# Mutating a minibinder against a Saprolegniaceae ADF-H domain protein

The target is an ADF-H domain-containing protein from Saprolegniaceae.

Target sequence, possibly a single domain of the protein: MAEPHTKTAGVPLNMHANGTASAPISPTPDSVSAFRDIKMKRSYRFVFYRIDGSSIVVDKTSPPSTTHANLIADLPHADCRYVIYDHDVQLPDGRRSSKLYFLFWSPPSAPPTNKMAYSHGKNAFRAHCDGCLDINASDIGDVQSALGLATDDDDEDDEF

Starting binder sequence: HFFYYFFRGGTREERREQIVRQLYYAQRYYQRFLRRQERQYRQNGGRNRRYRRRYRRERRRFRRQLDQYWQRMIELYEQLQA

Co-folded model of the target and the binder:
């Protein structure tokens, strides 16, 4: 007899079926360190974080020379992330201007239970990431709009 | 509006499972919407600016409604934890 049920009628383990109220999601010391490094030292262009069990862990970091295009390419199509992003642009006079963003990445192709887990853990992690501007994004367009990089394609396409 | 809320009676656990199932169906509905939109875009949108604008506007509206739906369903799920 085949097992016709979706094998996991329940919530992912990091969401714990009854324990979301009893097991808060929290960042590891390395996650807190990485945030402090990007905020205080500009050590990275971005830091990706993922949920692992009841912990928020560093998924990866990028060197400060990393481009915005690299951020866009690295955002997973079918998974969630928290991202601390130093949006650093070079002004026409050669100076750099930067702002630090907390990007909640939750695309529609991510498993529903993952989207729930990341939404649940967001405020707890955000509390450790002071000084950030918030971006909530479900696709690349949301990211670009929040950073002032998006154009209305219809308006920009008027250049024909 | 593309999404709505529907819950049968039942235990708190049964209601939580209904919420998860509804989120799964909403994701599948969104995927079908995207495929339909892509077909229409390929047939018409590349030649016509107004069609491209309508396509992008409808896609953005759908995503916003999906995000609002997800947020509300998560709130309801958490209320059933209490």
């Amino acid at each position: 007899m085949a097992e016709p049920h979706t094998k996991t009628a329940g919530v992912p383990l990091n969401m714990h079926a009854n324990g979301t109220a009893s097991a808060p999601i929290s960042p590891t010391p390395d996650s807190v360190s990485a945030f402090r490094d990007i905020k205080m030292k500009r050590s990275y262009r971005f830091v990706f974080y993922r949920i692992d069990g009841s912990s928020i862990v560093v998924d990866k970091t990028s060197p400060p020379s990393t481009t915005h295009a690299n951020l866009i390419a690295d955002l997973p199509h079918a998974d969630c992330r928290y991202v601390i992003y130093d949006h650093d642009v070079q002004l026409p006079d050669g100076r750099r201007s930067s702002k630090l963003y907390f990007l909640f990445w939750s695309p529609p192709s991510a498993p529903p239970t993952n989207k729930m887990a990341y939404s649940h853990g967001k405020n707890a992690f955000r509390a450790h990431c002071d000084g950030c501007l918030d971006i909530n994004a479900s696709d690349i367009g949301d990211v670009q709009s929040a950073l002032g990089l998006a154009t209305d394609d219809d308006d920009e396409d008027d250049e024909f | 509006h593309f999404f709505y809320y529907f819950f049968r009676g039942g235990t708190r656990e049964e209601r939580r499972e209904q919420i998860v199932r509804q989120l799964y169906y909403a994701q599948r509905y969104y995927q079908r919407f995207l495929r339909r939109q892509e077909r229409q875009y390929r047939q018409n949108g590349g030649r016509n600016r107004r069609y491209r604008r309508r396509y992008r506007r409808e896609r953005r509206r759908f995503r916003r409604q999906l995000d609002q739906y997800w947020q509300r369903m998560i709130e309801l799920y958490e209320q059933l934890q209490a």

All structures and binding changes described here are computational predictions, not experimental observations.

## 1. Tyr4Pro, Ile74Phe, Gln81Leu

This mutant ranks far higher than the starting design. On the binder's second helix, Phe74 lies against target Met116 and Ser119 as isoleucine did, and its broader ring plausibly covers them better. Position 4 has no stable contact either way, and position 81 only grazes the target. The binder also shifts, bringing its Leu23 onto target Pro112 and its Trp70 onto target Met116. The credit cannot be divided, and all three mutations carry forward.

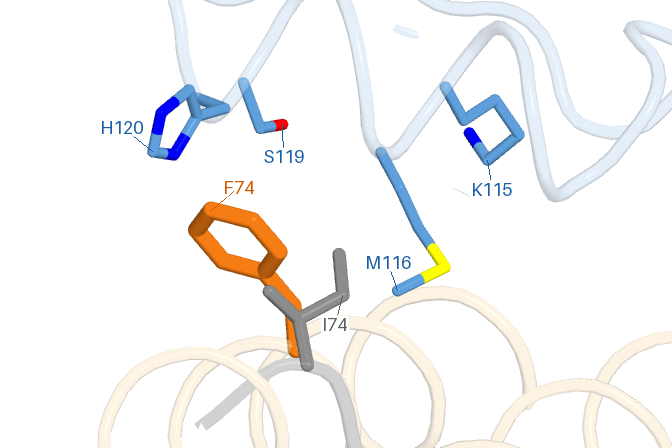
Ile74Phe, with the old side chain in gray, the new one in orange, and target Lys115, Met116, Ser119 and His120 in blue. Here and below, any dashes link polar atoms that lie close in one sampled model; the description keeps to bonds found in a majority of the models.

## 2. Leu23Ile, Leu66Gln, Asp67Met

Predicted affinity falls sharply against the best design so far. The mutant cannot be placed reliably, so the old contacts are the only clues. Binder Leu23 rests on target Pro112, Leu66 brushes target Pro108, and Asp67 hydrogen-bonds to target Ser138. Methionine is a poor substitute in that bond, though the altered branching at 23 or added polarity at 66 could also be responsible.

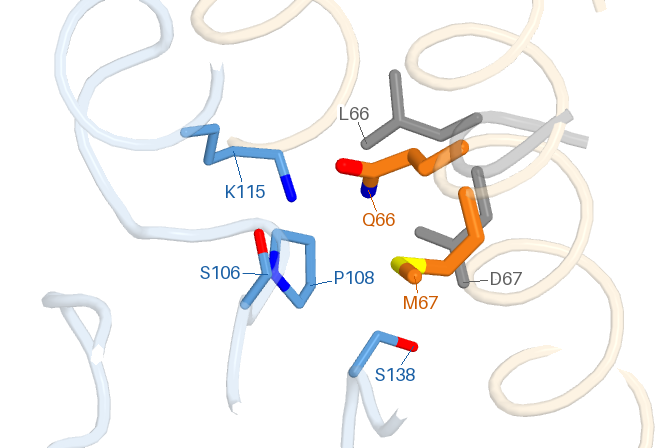
Asp67Met and Leu66Gln, laid onto the earlier pose, near target Ser106, Pro108, Lys115 and Ser138.

## 3. Arg16Val, Gln27Ala, Arg57Asn

This combination is expected to hurt badly, and it yields no dependable bound structure. Beforehand, binder Arg16 only skims target Ala17 and Arg57 has no lasting partner. Gln27, on the binder's first helix, hydrogen-bonds to the backbone of target Pro108 and Ala110 and leans on Pro112. Alanine's side chain cannot form those bonds, making it the likeliest cause.

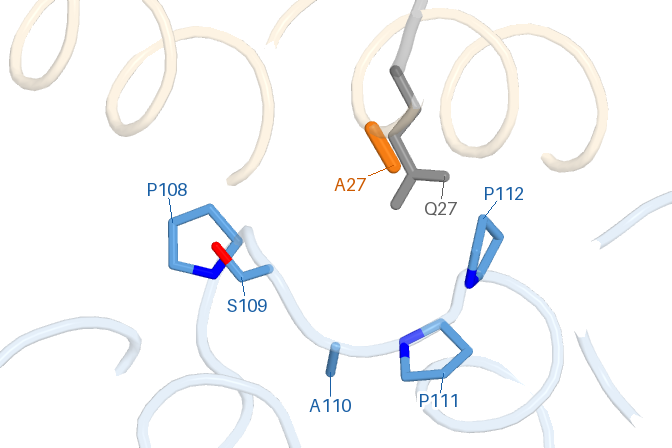
Gln27Ala beside the target stretch from Pro108 to Pro112.

## 4. Glu13Ala, Arg64Ile, Glu78Gln

The mutant is a poorer predicted binder than the best design so far. Position 13 loses its contact with target Ala17, position 64 its salt bridge to target Asp142, and position 78 its hydrogen bond to target His120. As the binder moves, its Arg63 also stops packing against target Asp139. Removing a positive charge near these aspartates may matter, but any of the losses could contribute.

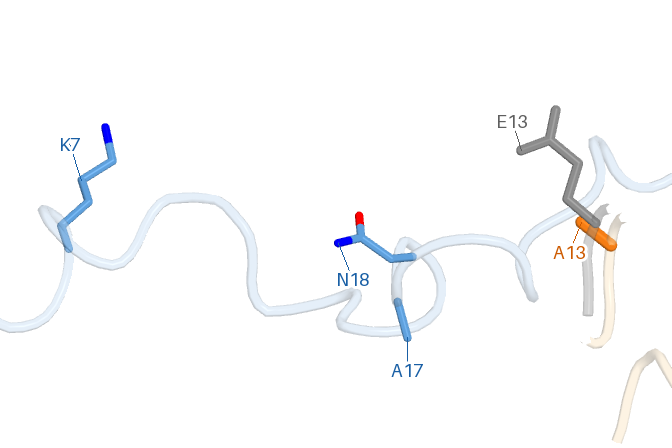
Glu13Ala with target Lys7, Ala17 and Asn18.

## 5. Gln27Arg, Leu66Tyr, Ala82Gln

Predicted affinity rises, and this becomes the best design so far. Where binder Gln27 bonded to the backbone of target Pro108 and Ala110, Arg27 bonds to that of Ser109 and Ala110. Its packing extends from target Pro112 to Ala110 and Pro111 as well, consistent with a long hydrogen-bond donor lying along a loop. Binder Tyr66 sits against target Pro108, which leucine hardly reached, and aromatic rings generally pair well with proline. Position 82 stays off the interface.

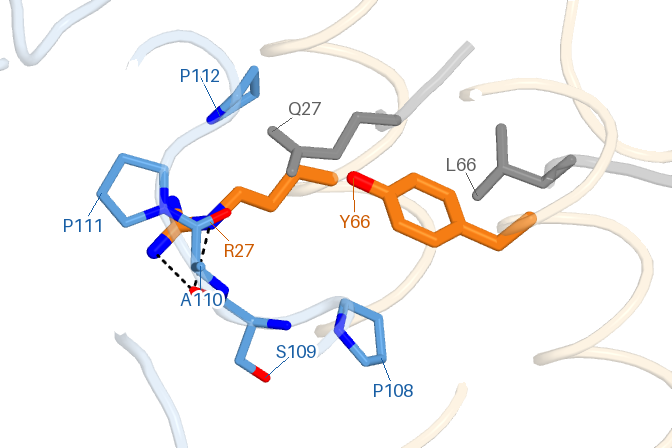
Gln27Arg and Leu66Tyr with target Pro108 through Pro112.

## 6. Arg63Phe, Phe74Tyr

The pair ranks lower and is not kept. Binder Arg63 forms salt bridges with target Asp139 and Asp142 and a hydrogen bond with Ser138. Phenylalanine still covers target Pro108 and Asp139, and rests on Ser138, but offers no polar partner. Binder Tyr74 retains the earlier packing and adds a bond to the backbone of target His120. The lost charge pairing is the more obvious explanation, although a cost from tyrosine cannot be excluded.

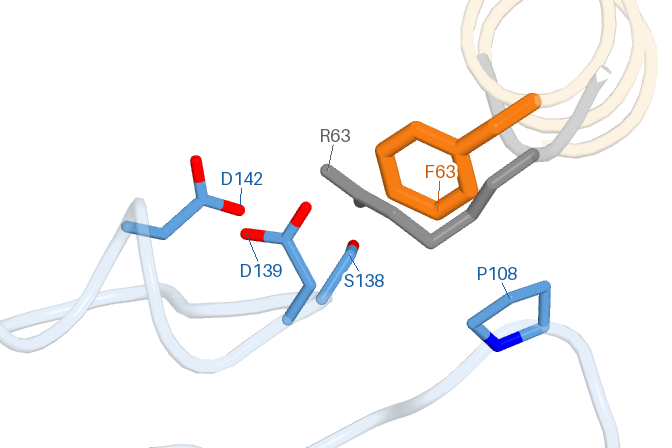
Arg63Phe among target Pro108, Ser138, Asp139 and Asp142.

## 7. Arg21Phe, Tyr24Val, Tyr66Ile

These mutations are predicted to be severely damaging, leaving the binding mode uncertain. In the best design so far, binder Tyr24 contacts target Pro4, Pro112 and Thr113 and hydrogen-bonds to Thr113. Valine has neither the reach nor the hydroxyl for that role. The contacts of binder Arg21 with target Pro4 and binder Tyr66 with target Pro108 are also at stake, so the damage may be shared.

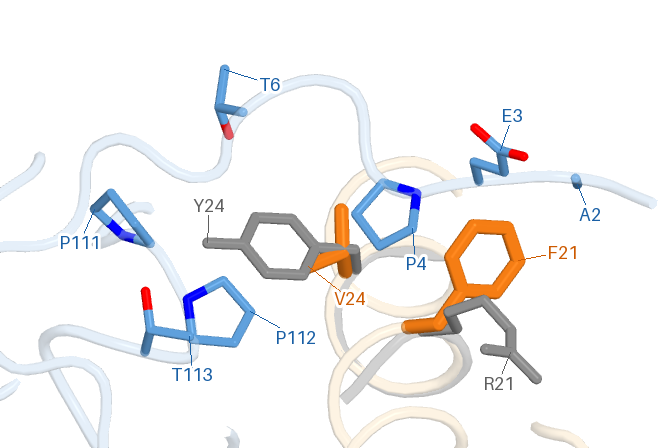
Arg21Phe and Tyr24Val, laid onto the earlier pose, with target residues including Pro4, Pro112 and Thr113.

## 8. Glu13Gln, Arg21Leu, Arg27Gln

Predicted affinity falls. Back at binder position 27, glutamine recovers its original backbone bonds but gives up the packing on target Ala110 and Pro111. Leu21 loses target Pro4, and position 13 has no stable partner before or after. A new contact between binder Phe74 and target His120 does not make up the difference. This supports a contribution from Arg27 in mutant 5, without isolating it.

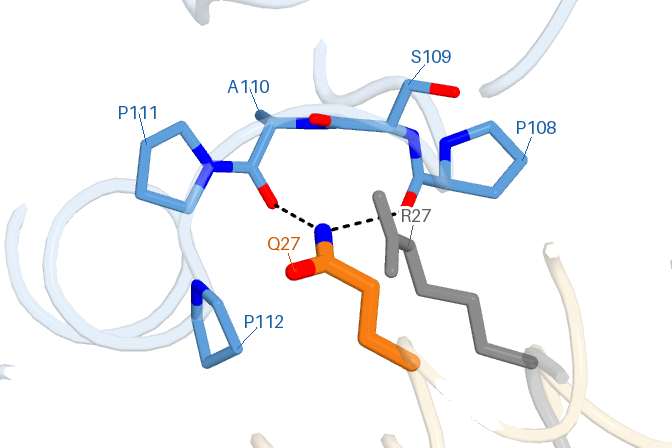
Arg27Gln alongside target Pro108 through Pro112.

## 9. Gln65Gly, Trp70Phe

This pair is expected to help, and both mutations join the best design so far. Binder Phe70 meets target Lys115 and Met116 just as tryptophan did, while position 65 makes no lasting contact. Elsewhere, binder Leu23 gains target Met116 and binder Phe74 gains target His120. The smaller ring may let its neighbors settle closer to the target helix, though an indirect effect of glycine is possible.

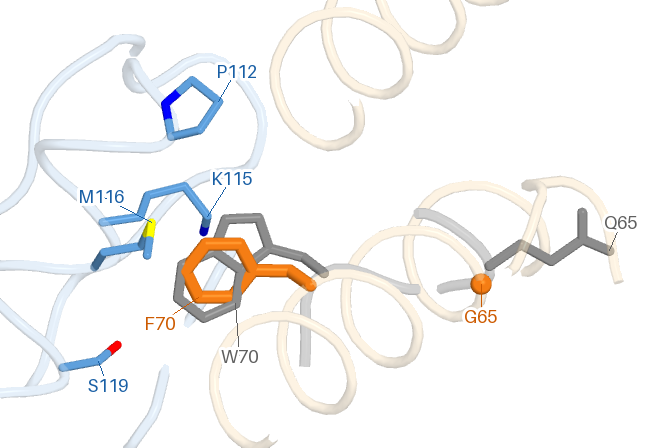
Trp70Phe and Gln65Gly with target Pro112, Lys115, Met116 and Ser119.

## 10. Tyr41Ala, Gly46Pro, Glu58Gln

The mutant ranks about level with the best design so far, which stays in place. None of these binder positions holds onto the target before or after, and that probably explains the indifference despite some movement of the binder.

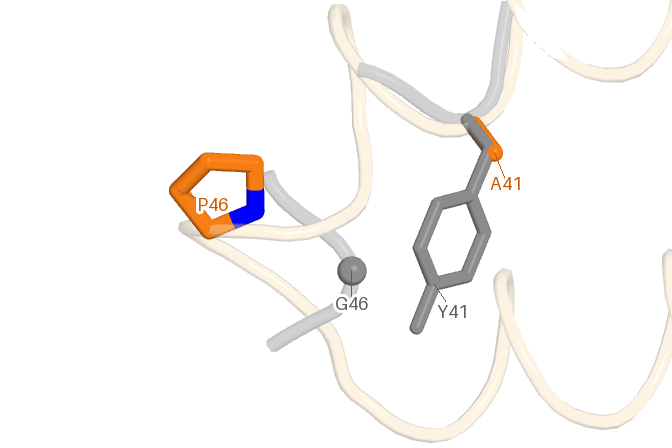
Tyr41Ala and Gly46Pro, with the old binder laid onto the new pose and no target residue close enough to draw.

## 11. Tyr25Arg, Gly46Pro, Glu78Leu

These mutations are predicted to be tolerated, with no gain to carry forward. Binder positions 25 and 46 remain out of contact. Leu78 gives up glutamate's hydrogen bond to target His120, while binder Arg53 picks up a contact with target Glu156. The bond therefore looks dispensable, which hints that the other losses mattered more in mutant 4.

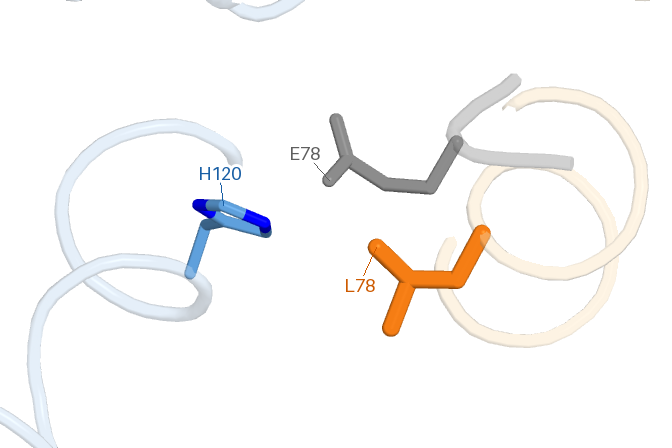
Glu78Leu next to target His120.

## 12. Leu23Met, Arg52Lys, Phe70Ile

The result is a much poorer predicted binder. Met23 keeps leucine's contacts with target Pro112 and Met116, and position 52 has none to lose. Binder Ile70, however, comes away from target Lys115 and Met116 and merely grazes Pro112. Since both tryptophan and phenylalanine reach that patch, the short, branched isoleucine probably fails to fill a space suited to a flat ring.

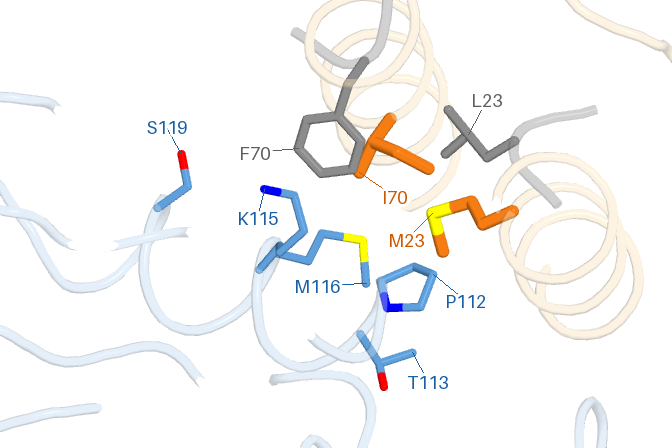
Leu23Met and Phe70Ile with target Pro112, Thr113, Lys115, Met116 and Ser119.

## 13. Tyr30Leu, Arg52Tyr, Leu81Trp

Predicted affinity is essentially unchanged, and the mutant is set aside. Binder Leu30 preserves the contact with target Pro108, and Tyr52 stays unengaged. Trp81 newly packs against and hydrogen-bonds to target His16, which binder Glu78 also bonds to. Binder Arg60 gains salt bridges to target Asp139 and Asp142. The contacts do not explain why these additions bring no benefit.

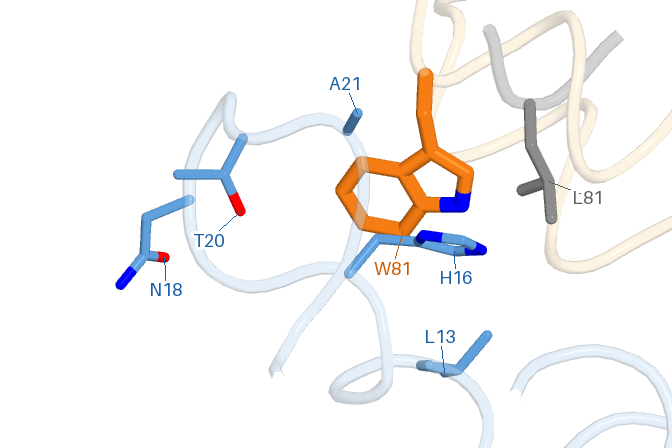
Leu81Trp near target Leu13, His16, Asn18, Thr20 and Ala21.

## 14. Arg16Gln, Arg52Tyr, Arg56Leu

This set is expected neither to help nor to hurt, and is not adopted. Leu56 loses arginine's salt bridge to target Asp154, and binder Arg27 slips off target Pro111. Positions 16 and 52 have no steady partners. That salt bridge seems to contribute little, perhaps because charge pairs exposed to water are often weak.

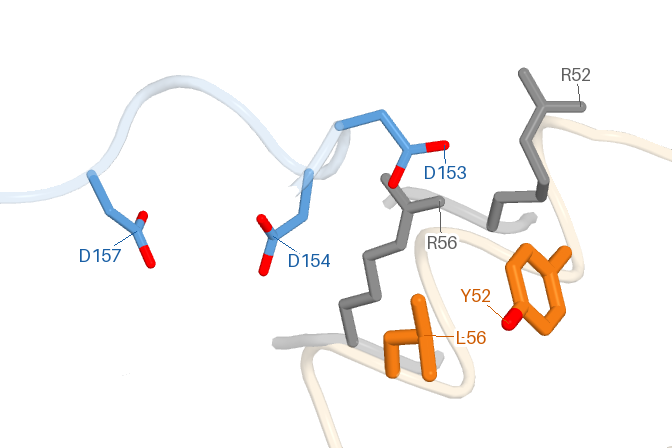
Arg56Leu and Arg52Tyr with target Asp153, Asp154 and Asp157.

## 15. Glu17Arg, Asn44Gln

The mutant ranks about the same, so the best design so far stands. Both positions are on the binder's first helix and neither engages the target in either form, which is presumably why even a charge reversal makes little difference.

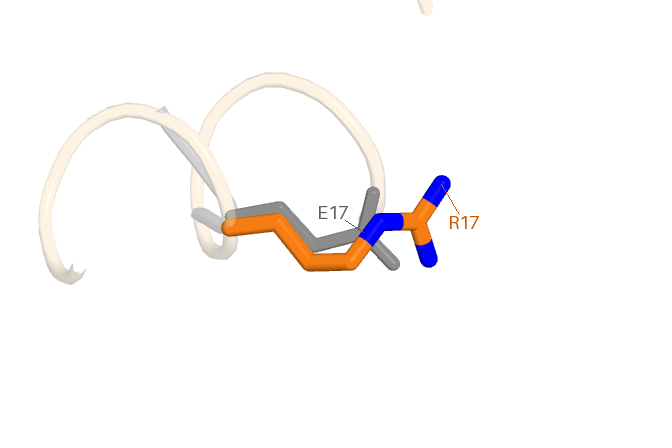
Glu17Arg, with the old binder laid onto the new pose and no target residue within drawing range.

## 16. Arg27Trp, Phe62Leu, Leu76Arg

These mutations are predicted to be tolerated but not advantageous, and are not retained. Binder Trp27 hydrogen-bonds to the backbone of target Pro108, Ser109 and Ala110 and lies along Ser109 through Pro112, largely reproducing arginine's role. Binder positions 62 and 76 stay clear of the target. This suggests the loop needs a large hydrogen-bond donor more than a positive charge.

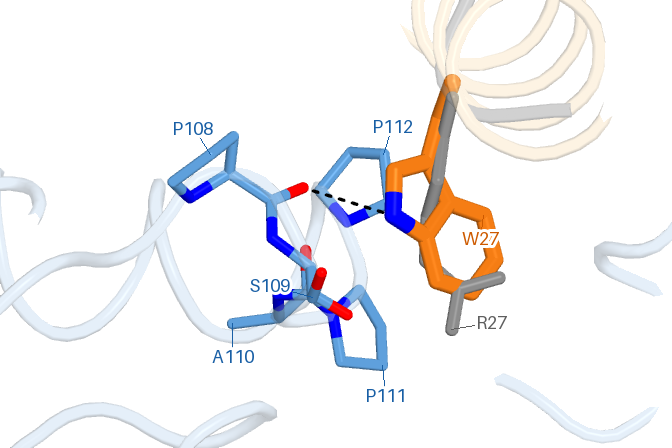
Arg27Trp beside target Pro108 through Pro112, with the old binder laid onto the new pose.

## 17. Arg8Leu, Arg27Trp, Gln68Arg

Predicted affinity holds steady, and the best design so far keeps Arg27. Tryptophan makes the same target contacts as in mutant 16, while binder positions 8 and 68 make no stable ones. A matching outcome with different companion mutations strengthens the case that it can stand in for arginine.

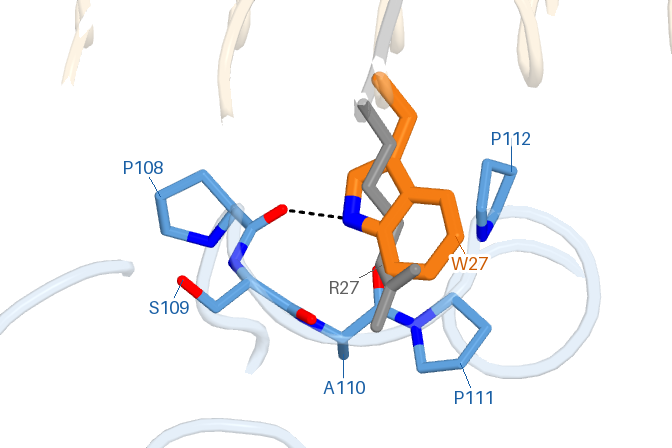
Arg27Trp with target Pro108, Ser109, Ala110, Pro111 and Pro112.

## 18. Gln43Arg, Gly46Pro

This is a comparable predicted binder and does not replace the best design so far. Binder position 43, in the first helix, and position 46, in the following loop, lack lasting target contacts before and after. As in mutants 10 and 11, the loop appears to accept proline.

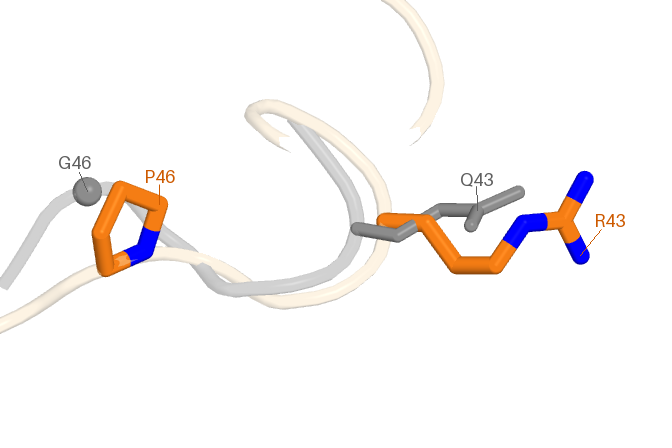
Gln43Arg and Gly46Pro, with the old binder laid onto the new pose and no target residue near enough to show.

## The final design and what the target wants

Mutant 9 is the best overall and is a far better predicted binder than the start. It carries Tyr4Pro, Gln27Arg, Gln65Gly, Leu66Tyr, Trp70Phe, Ile74Phe, Gln81Leu and Ala82Gln.

Final sequence: HFFPYFFRGGTREERREQIVRQLYYARRYYQRFLRRQERQYRQNGGRNRRYRRRYRRERRRFRRGYDQYFQRMFELYEQLLQ

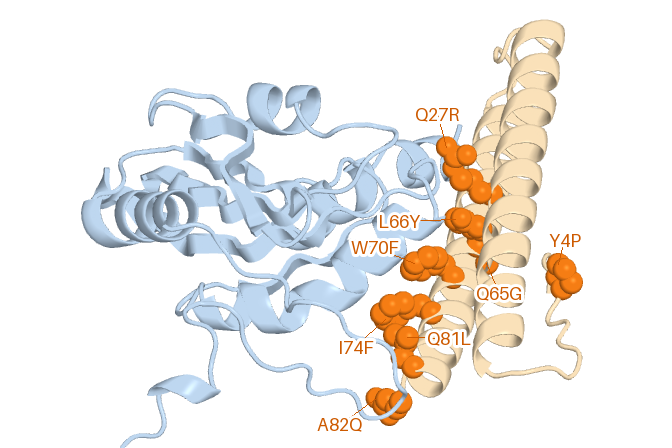
The final complex, with the target in pale blue, the binder in pale orange, and side chains that differ from the start as orange spheres.

The predictions favor a hydrophobic face around target Met116, built from binder Val20, Leu23, Phe70, Phe74 and Tyr77, with phenylalanine the best-supported choice at 70 and 74. Along target Pro108 to Thr113, they favor a large hydrogen-bond donor at binder position 27, either arginine or tryptophan, together with tyrosines at 24 and 66. Position 30 accepts tyrosine or leucine. At target Ser138, Asp139 and Asp142, they favor polar partners: a positive charge at binder position 63 and the hydrogen bond from Asp67.

The changes to avoid, by these predictions, are small side chains at binder positions 24 and 27, loss of the ring at 70, and hydrophobic replacements at 63, 64 and 67. Each is an inference, since every mutant carries several mutations. The polar contacts of binder Arg56 and Glu78 appear optional, and mutants confined to noncontacting positions leave predicted affinity about where it was.